Fitting a minibinder to a bacterial B12-binding domain

The surface this binder covers is a helical patch on a bacterial B12-binding domain-containing protein, formed by two stretches that lie far apart in the target's sequence. The binder is an 86-residue miniprotein that lays its first and second helices against them.

Target sequence: MAHSSRAVLQGRVLIGTVRGDIHDIGKTLVSILLSANGFQVDDLGVDVSVERFVEEAAAVDADLVCASALLSTTMGDQRKLVAEVRNAGLKAKVLVGGTPVSLAWAREIGADGFAENAVAAVAAAQSALRC

Starting binder: SQIERFFEEGLEDIERKLEEIQRMLARGEPGVEEEAEELLIEVRITMAGVRYEIRRGGDLRFYRWAWRRFEDYEESVEEVLEEVRQ

Predicted structure:
């Protein structure tokens, strides 16, 4: 994937859908728009365990972890992810999204941001890393 | 394609939002500046996506057309901002 030749990167983003969830329709669009807007994106794919999210975020020193859940039955891993990123002492901020995910849910689990579509995800990522 | 459809839908959404903001401005309704600033961010994020698709070999006929449409919307939103800030 071609990388911007500009000296400034907006941040390193790790993205995936949570365990038990094989849908990735919106994730591809989010990845494209994040990359287009100056983020370095590592896409873990779908059905990603919380443990793998945390391990990979630590390995690449991620600035952001973006986790989507496309079924209400898989949203619980987003809560676990927020807790485990914090417990691991990682600098990464956690953004959540997906059709069943709401602002109220994001606030309940202590996520650092919420986005309901791909454009909003880029805006949330920019906001989360501003200062 | 699904990616092209995303950009087509994005143009439609931006058009609807711009029309609403222009109506608000004409009526002197509050919140025009904030709405226009949010729309400008959306337009610019999406325009960057068009440029990215061009660089990675996307259909130039479609993406150059989309680019010009987004540029026109960007300019229109900037004009709203100039007017409301006077």
């Amino acid at each position: 994937m071609a990388h911007s030749s500009r000296a400034v990167l907006q941040g390193r983003v790790l993205i995936g859908t949570v365990r038990g969830d094989i849908h990735d329709i919106g994730k591809t669009l989010v990845s494209i728009l994040l990359s287009a807007n100056g983020f370095q994106v590592d896409d873990l794919g779908v059905d990603v365990s919380v443990e793998r999210f945390v391990e990979e975020a630590a390995a690449v020193d991620a600035d952001l972890v973006c986790a989507s859940a496309l079924l209400s039955t898989t949203m619980g891993d987003q809560r676990k992810l927020v807790a485990e990123v914090r417990n691991a002492g990682l600098k990464a901020k956690v953004l959540v999204g997906g059709t069943p995910v709401s602002l109220a849910w994001a606030r309940e689990i202590g996520a650092d941001g919420f986005a309901e579509n791909a454009v909003a995800a880029v805006a949330a990522a920019q906001s989360a890393l501003r200062c | 394609s699904q990616i092209e459809r995303f950009f087509e839908e994005g143009l439609e959404d931006i058009e609807r939002k711009l029309e609403e903001i222009q109506r608000m401005l004409a009526r002197g309704e509050p919140g025009v500046e904030e709405e226009a600033e949010e729309l400008l961010i959306e337009v610019r994020i999406t325009m960057a996506g068009v440029r990215y698709e061009i660089r990675r070999g996307g259909d130039l006929r479609f993406y150059r057309w989309a680019w010009r449409r987004f540029e026109d919307y960007e300019e229109s939103v900037e004009e709203v901002l100039e007017e409301v800030r006077q």

Every structure and binding change here is computed, and none is measured in the lab. Each variant is built on the incumbent, the best design so far, and compared with it. Edited positions always belong to the binder.

1. The first variant is p.Ile3Tyr/p.Phe6Glu, in helix 1. Ile3 rests on target Ile32, and Phe6 on target Leu29, Leu33 and Ala118. Should both edits be made, recognition of the target is predicted to deteriorate sharply. No reliable binding pose emerges. Placing a charge among nonpolar side chains is plausibly costly, though neither edit can be blamed alone.

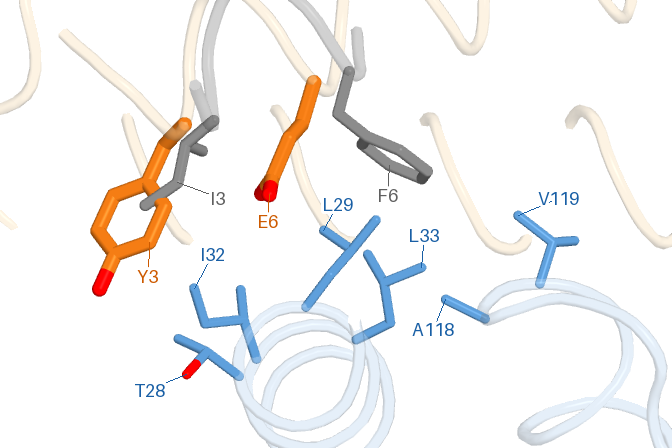
The p.Ile3Tyr/p.Phe6Glu edits near target Leu29, Ile32, Leu33 and Ala118, with old side chains gray, new ones orange and target residues blue. Each close-up shows one of several predicted models, with close polar atoms joined by dashes; the text follows the consensus of the predictions, so the two can differ.

2. In helix 2, p.Ile45Val shortens a residue that touches target Asn37, Val119, Val122 and Ala123 and makes a backbone hydrogen bond to Asn37. Versus the incumbent, this variant is predicted to be the weaker binder. Valine keeps everything but the Ala123 contact, suggesting that isoleucine's extra carbon fills useful space.

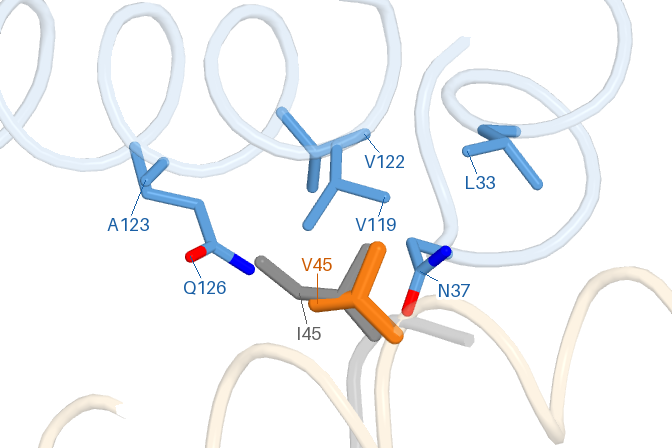
The p.Ile45Val edit among target Asn37, Val119, Val122 and Ala123.

3. The edit p.Glu53Asp trims a helix 2 residue that only grazes target Ile32. In terms of modelled binding, it makes the design far inferior to the incumbent. The binder has no convincing placement, which so faint a contact does not explain. Aspartate's poorer fit to helices may contribute.

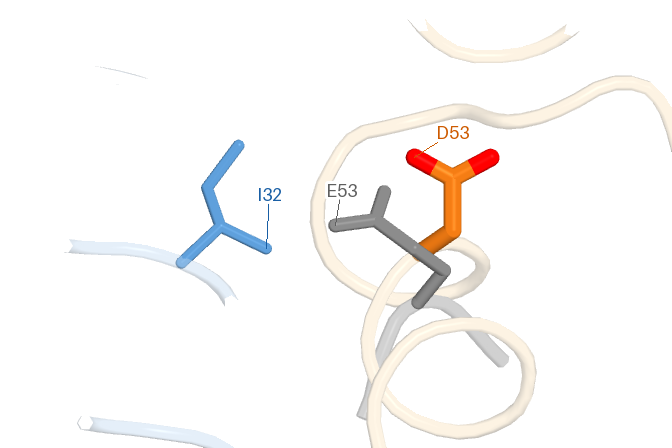
The p.Glu53Asp edit beside target Ile32.

4. Next is p.Gln2Met/p.Gly49Trp. Gln2, in helix 1, brushes target Ile25, while Gly49, in helix 2, just reaches target Leu33 and Ala36. Here's what the pair is predicted to do: it lowers affinity greatly. The complex has no dependable pose. Tryptophan may not fit where glycine lets the helices approach closely, but its effect is not separated from methionine's.

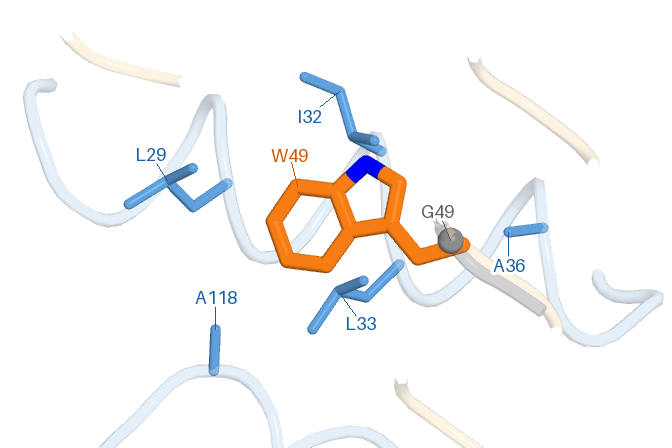
The p.Gly49Trp edit, laid onto the earlier design's pose, near target Leu33 and Ala36.

5. With p.Ile41His, the change falls on a helix 2 residue that has no lasting contact with the target. The variant's predicted affinity increases. His41 lies against target Ala123 and hydrogen bonds to Gln126, probably because its ring offers both a flat packing face and polar nitrogens, which isoleucine lacks. This becomes the incumbent.

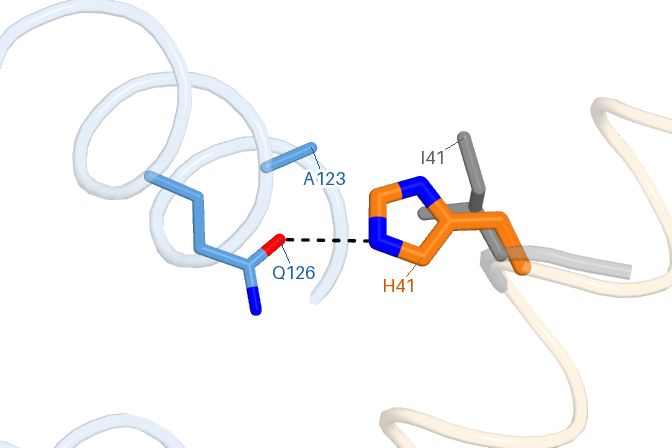
The p.Ile41His edit beside target Ala123 and Gln126.

6. The edit p.Glu42Arg reverses the charge of a helix 2 residue that leans on target Val119. The model's verdict is severely impaired binding, with no trustworthy pose. Arginine's length or charge could be responsible, though a contact with uncharged valine does not tell us which.

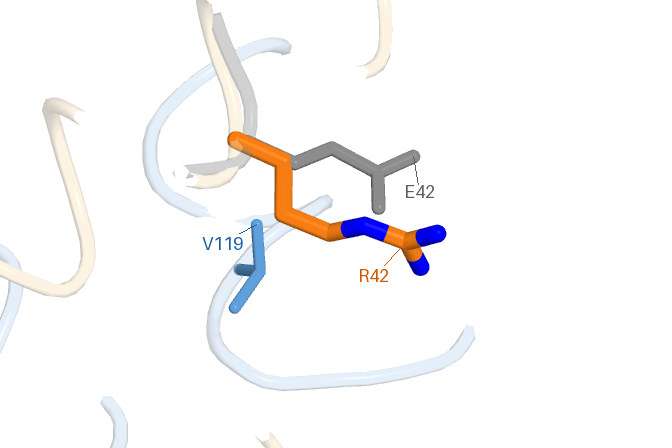
The p.Glu42Arg edit, laid onto the earlier design's pose, near target Val119.

7. In helix 2, p.Tyr52Asp replaces a ring that spreads across target Ile32, Ser35 and Ala36. Should this edit be made, recognition is expected to deteriorate drastically. No credible complex is found. A short, charged aspartate presumably cannot cover this largely nonpolar stretch.

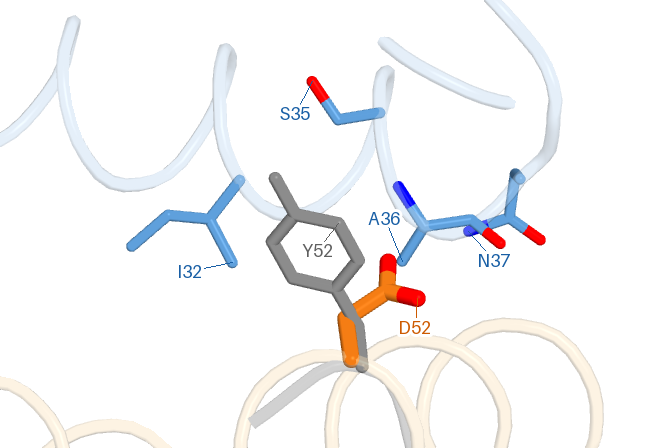
The p.Tyr52Asp edit, laid onto the earlier design's pose, near target Ile32, Ser35 and Ala36.

8. The edit p.Ile45His swaps the isoleucine nestled among target Asn37, Val119, Val122 and Ala123. Versus the incumbent, the variant is predicted to be much the weaker binder. Its placement is uncertain. The polar ring that suits position 41 seems a poor match for this greasier spot one helical turn away.

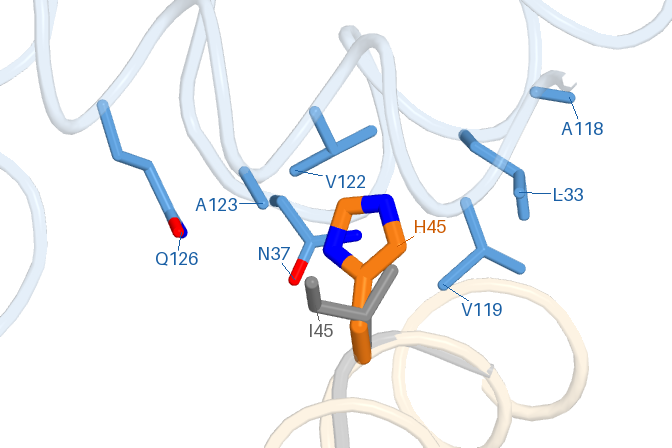
The p.Ile45His edit, laid onto the earlier design's pose, among target Asn37, Val119, Val122 and Ala123.

9. The edit p.Phe6Tyr adds a hydroxyl to the ring touching target Leu29, Leu33 and Ala118. For binding the target, it is computed to leave the design inferior to the incumbent. Tyr6 keeps the leucines but loses Ala118, so this nonpolar site apparently accommodates a polar tip poorly.

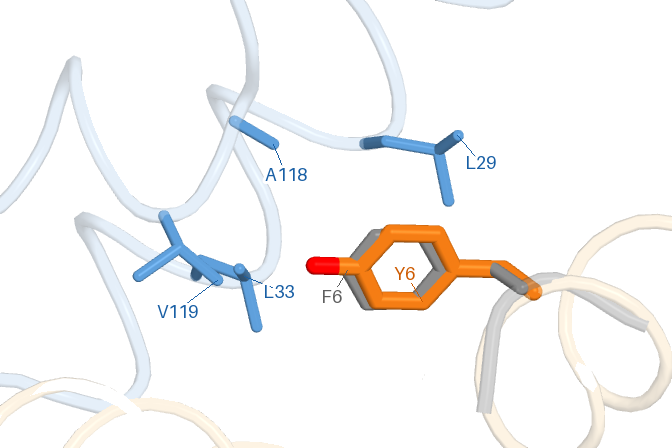
The p.Phe6Tyr edit near target Leu29, Leu33 and Ala118.

10. The variant p.Gly10Glu/p.Thr46Leu changes both helices. Gly10 has no regular target partner, and Thr46 skims target Val119. Here's what the pair does in the model: it raises affinity. Leu46 now sits firmly against Val119, which Glu10 touches lightly. Better nonpolar packing and a steadier helix without glycine are both plausible, and the credit cannot be divided. Both edits join His41 in the incumbent.

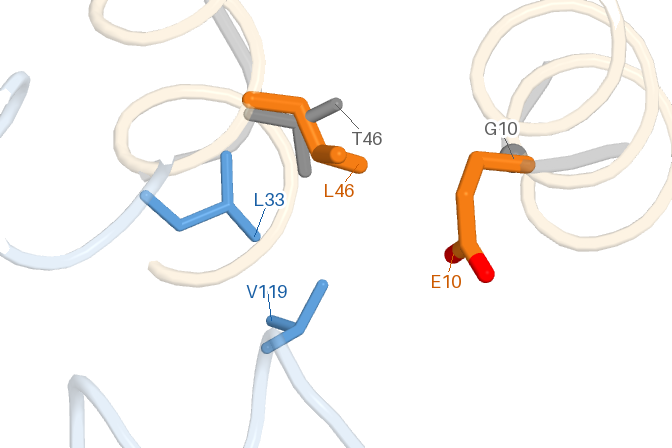
The p.Gly10Glu/p.Thr46Leu edits near target Leu33 and Val119.

11. With p.Phe6Arg, a long, charged side chain replaces the ring on target Leu29, Leu33 and Ala118. The variant's computed affinity decreases. Arg6 lies along target Ile25 and Leu29 instead, while binder Phe7 picks up Leu29 and Leu33, and binder Ile3 reaches target Thr28. These new contacts seem to compensate only partly for the missing ring.

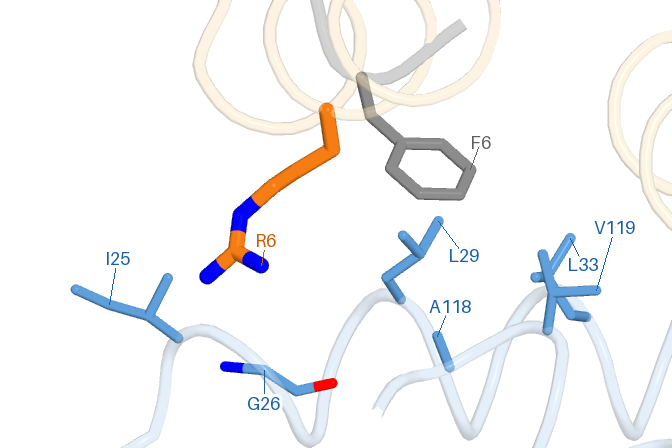
The p.Phe6Arg edit near target Ile25, Leu29, Leu33 and Ala118.

12. The pair p.Glu42Asp/p.Gly49Phe alters the glutamate on target Val119 and the glycine skirting target Leu33 and Ala36. The prediction is badly impaired binding, without a settled pose. This is again a large ring at position 49, which fits the idea of crowding, but the shortened residue 42 could also be responsible.

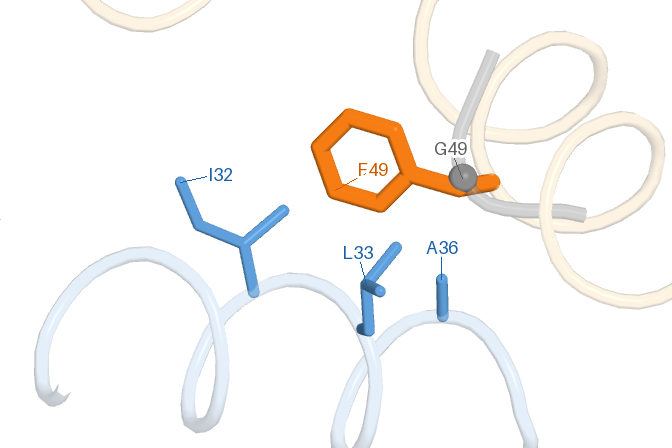
The p.Gly49Phe edit, laid onto the earlier design's pose, near target Ile32, Leu33 and Ala36.

13. The variant p.Phe6His/p.Tyr52Ile exchanges two rings, Phe6 on target Leu29, Leu33 and Ala118, and Tyr52 on target Ile32, Ser35 and Ala36. Should both edits be made, modelled recognition deteriorates steeply. His6 shifts to target Ile25 and Leu29, and Ile52 retains only Ala36. Binder Phe7 gains target Leu29 and Leu33, and binder Ile45 also gains Leu33, but this apparently cannot offset the combined loss of coverage.

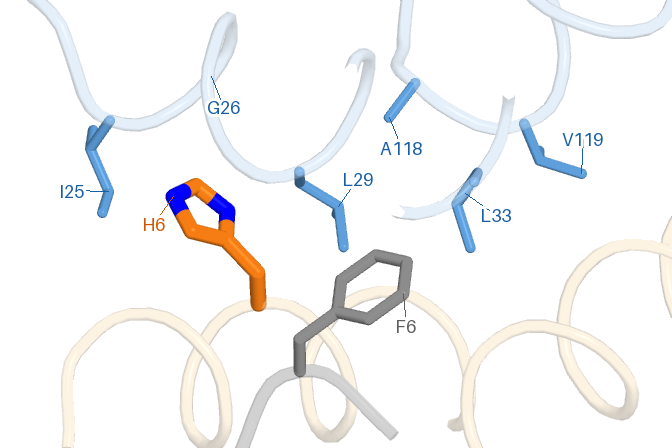
The p.Phe6His edit near target Ile25, Leu29, Leu33 and Ala118.

14. The edit p.Ile45Tyr brings an aromatic ring to isoleucine's place against target Asn37, Val119, Val122 and Ala123. Versus the incumbent, it is expected to give a far weaker binder. No clear pose results. As with histidine, a rigid ring with a polar group probably mismatches the space.

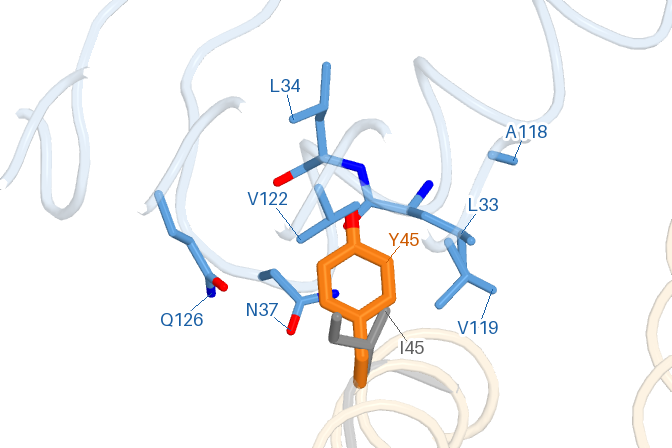
The p.Ile45Tyr edit, laid onto the earlier design's pose, among target Asn37, Val119 and Val122.

15. With p.Ile45Met, the same residue, touching target Asn37, Val119, Val122 and Ala123, becomes unbranched but stays nonpolar. In predicted binding, this makes the design greatly inferior to the incumbent. Like valine, Met45 loses Ala123 and keeps the rest, including the backbone hydrogen bond. The contacts do not explain why it fares worse than valine, though a branched, less flexible shape may matter.

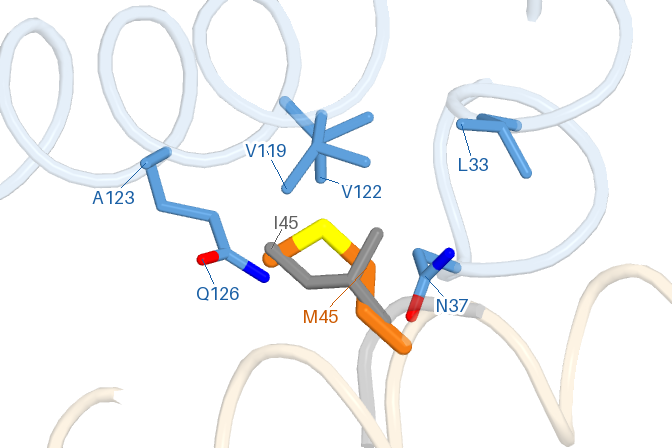
The p.Ile45Met edit among target Asn37, Val119, Val122 and Ala123.

16. Near the start of helix 1, p.Gln2Phe replaces a glutamine that in the incumbent rests against target Ile25. Here's the edit's expected effect: it raises affinity. Phe2 keeps Ile25 and adds target Thr28 and Leu29, likely burying nonpolar surface that glutamine leaves open. The edit is carried forward.

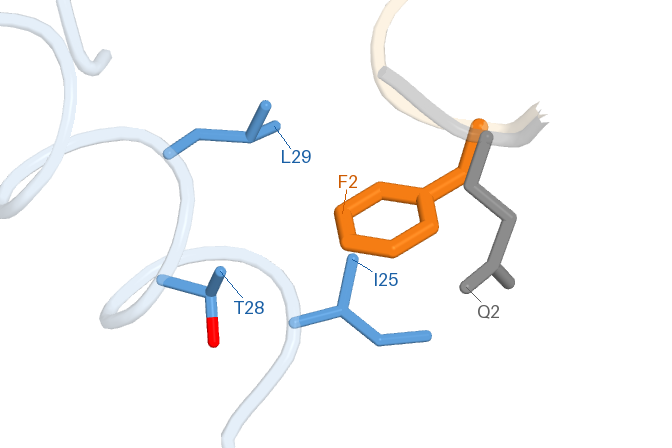
The p.Gln2Phe edit beside target Ile25, Thr28 and Leu29.

17. The edit p.Arg44Lys changes a helix 2 residue in glancing contact with target Asn37. The variant's predicted affinity is essentially maintained. Lysine keeps both the positive charge and the faint contact, so the interface probably changes little. The incumbent stays, with Arg44.

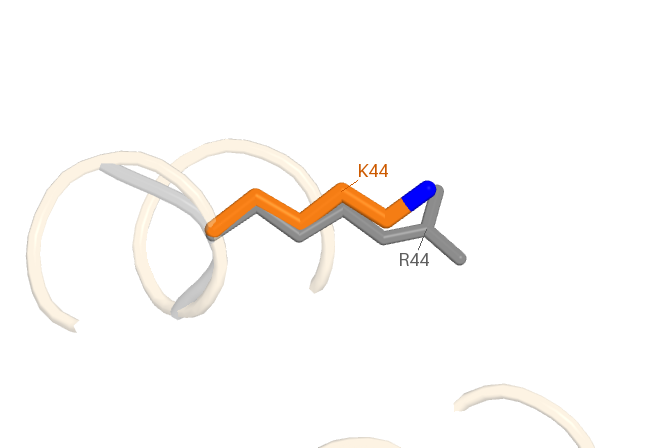
The p.Arg44Lys edit, with no target residue close enough to be drawn.

18. Farther along helix 2, p.Arg56Phe replaces an arginine lying against target Ile32. The model's output is impaired binding. Phe56 finds no stable contact, and binder Ile45 loses its packing against target Asn37. Arginine's flexible chain may reach Ile32 in a way that a stiff ring cannot.

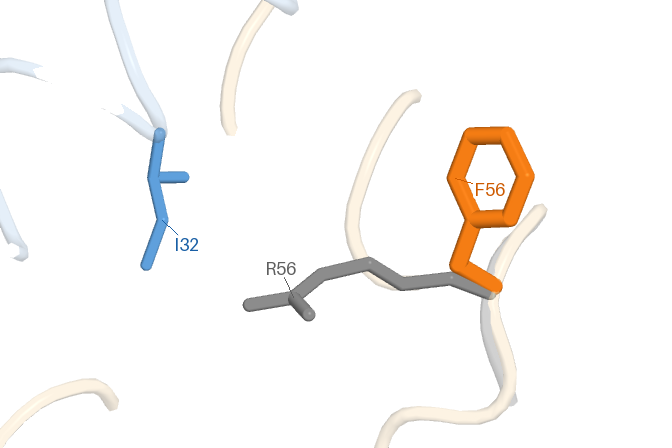
The p.Arg56Phe edit near target Ile32.

The best design overall is variant 16, which carries p.Gln2Phe/p.Gly10Glu/p.Ile41His/p.Thr46Leu. It is predicted to bind far better than the starting design, with a confidently modelled interface.

Final binder: SFIERFFEEELEDIERKLEEIQRMLARGEPGVEEEAEELLHEVRILMAGVRYEIRRGGDLRFYRWAWRRFEDYEESVEEVLEEVRQ

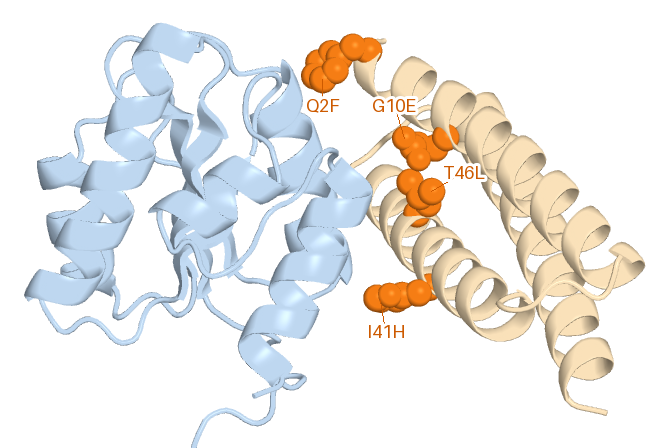
The whole final complex, with the target pale blue, the binder pale orange and side chains that differ from the start as orange spheres.

For this target, the predictions favor closely fitted nonpolar side chains, with a hydrogen bond at the edge. On binder helix 1, that means Phe2 over target Ile25, Thr28 and Leu29, and Phe6 over Leu29, Leu33 and Ala118. Ile3 covers target Ile32 but is never changed alone.

On helix 2, they favor branched Ile45 among target Asn37, Val119, Val122 and Ala123, the broad ring of Tyr52 across Ile32, Ser35 and Ala36, and polar His41 reaching Gln126. Leu46 on target Val119 is supported only together with Glu10. Binder Glu42, Glu53 and Arg56 are best kept, and Ala48 stays, untested, against target Ala36. Position 44 accepts arginine or lysine.

The predictions argue against polar or charged groups at position 6, any of the tested replacements for Ile45, and shrinking Tyr52. Large rings at Gly49 also look risky, although they appear only alongside other edits.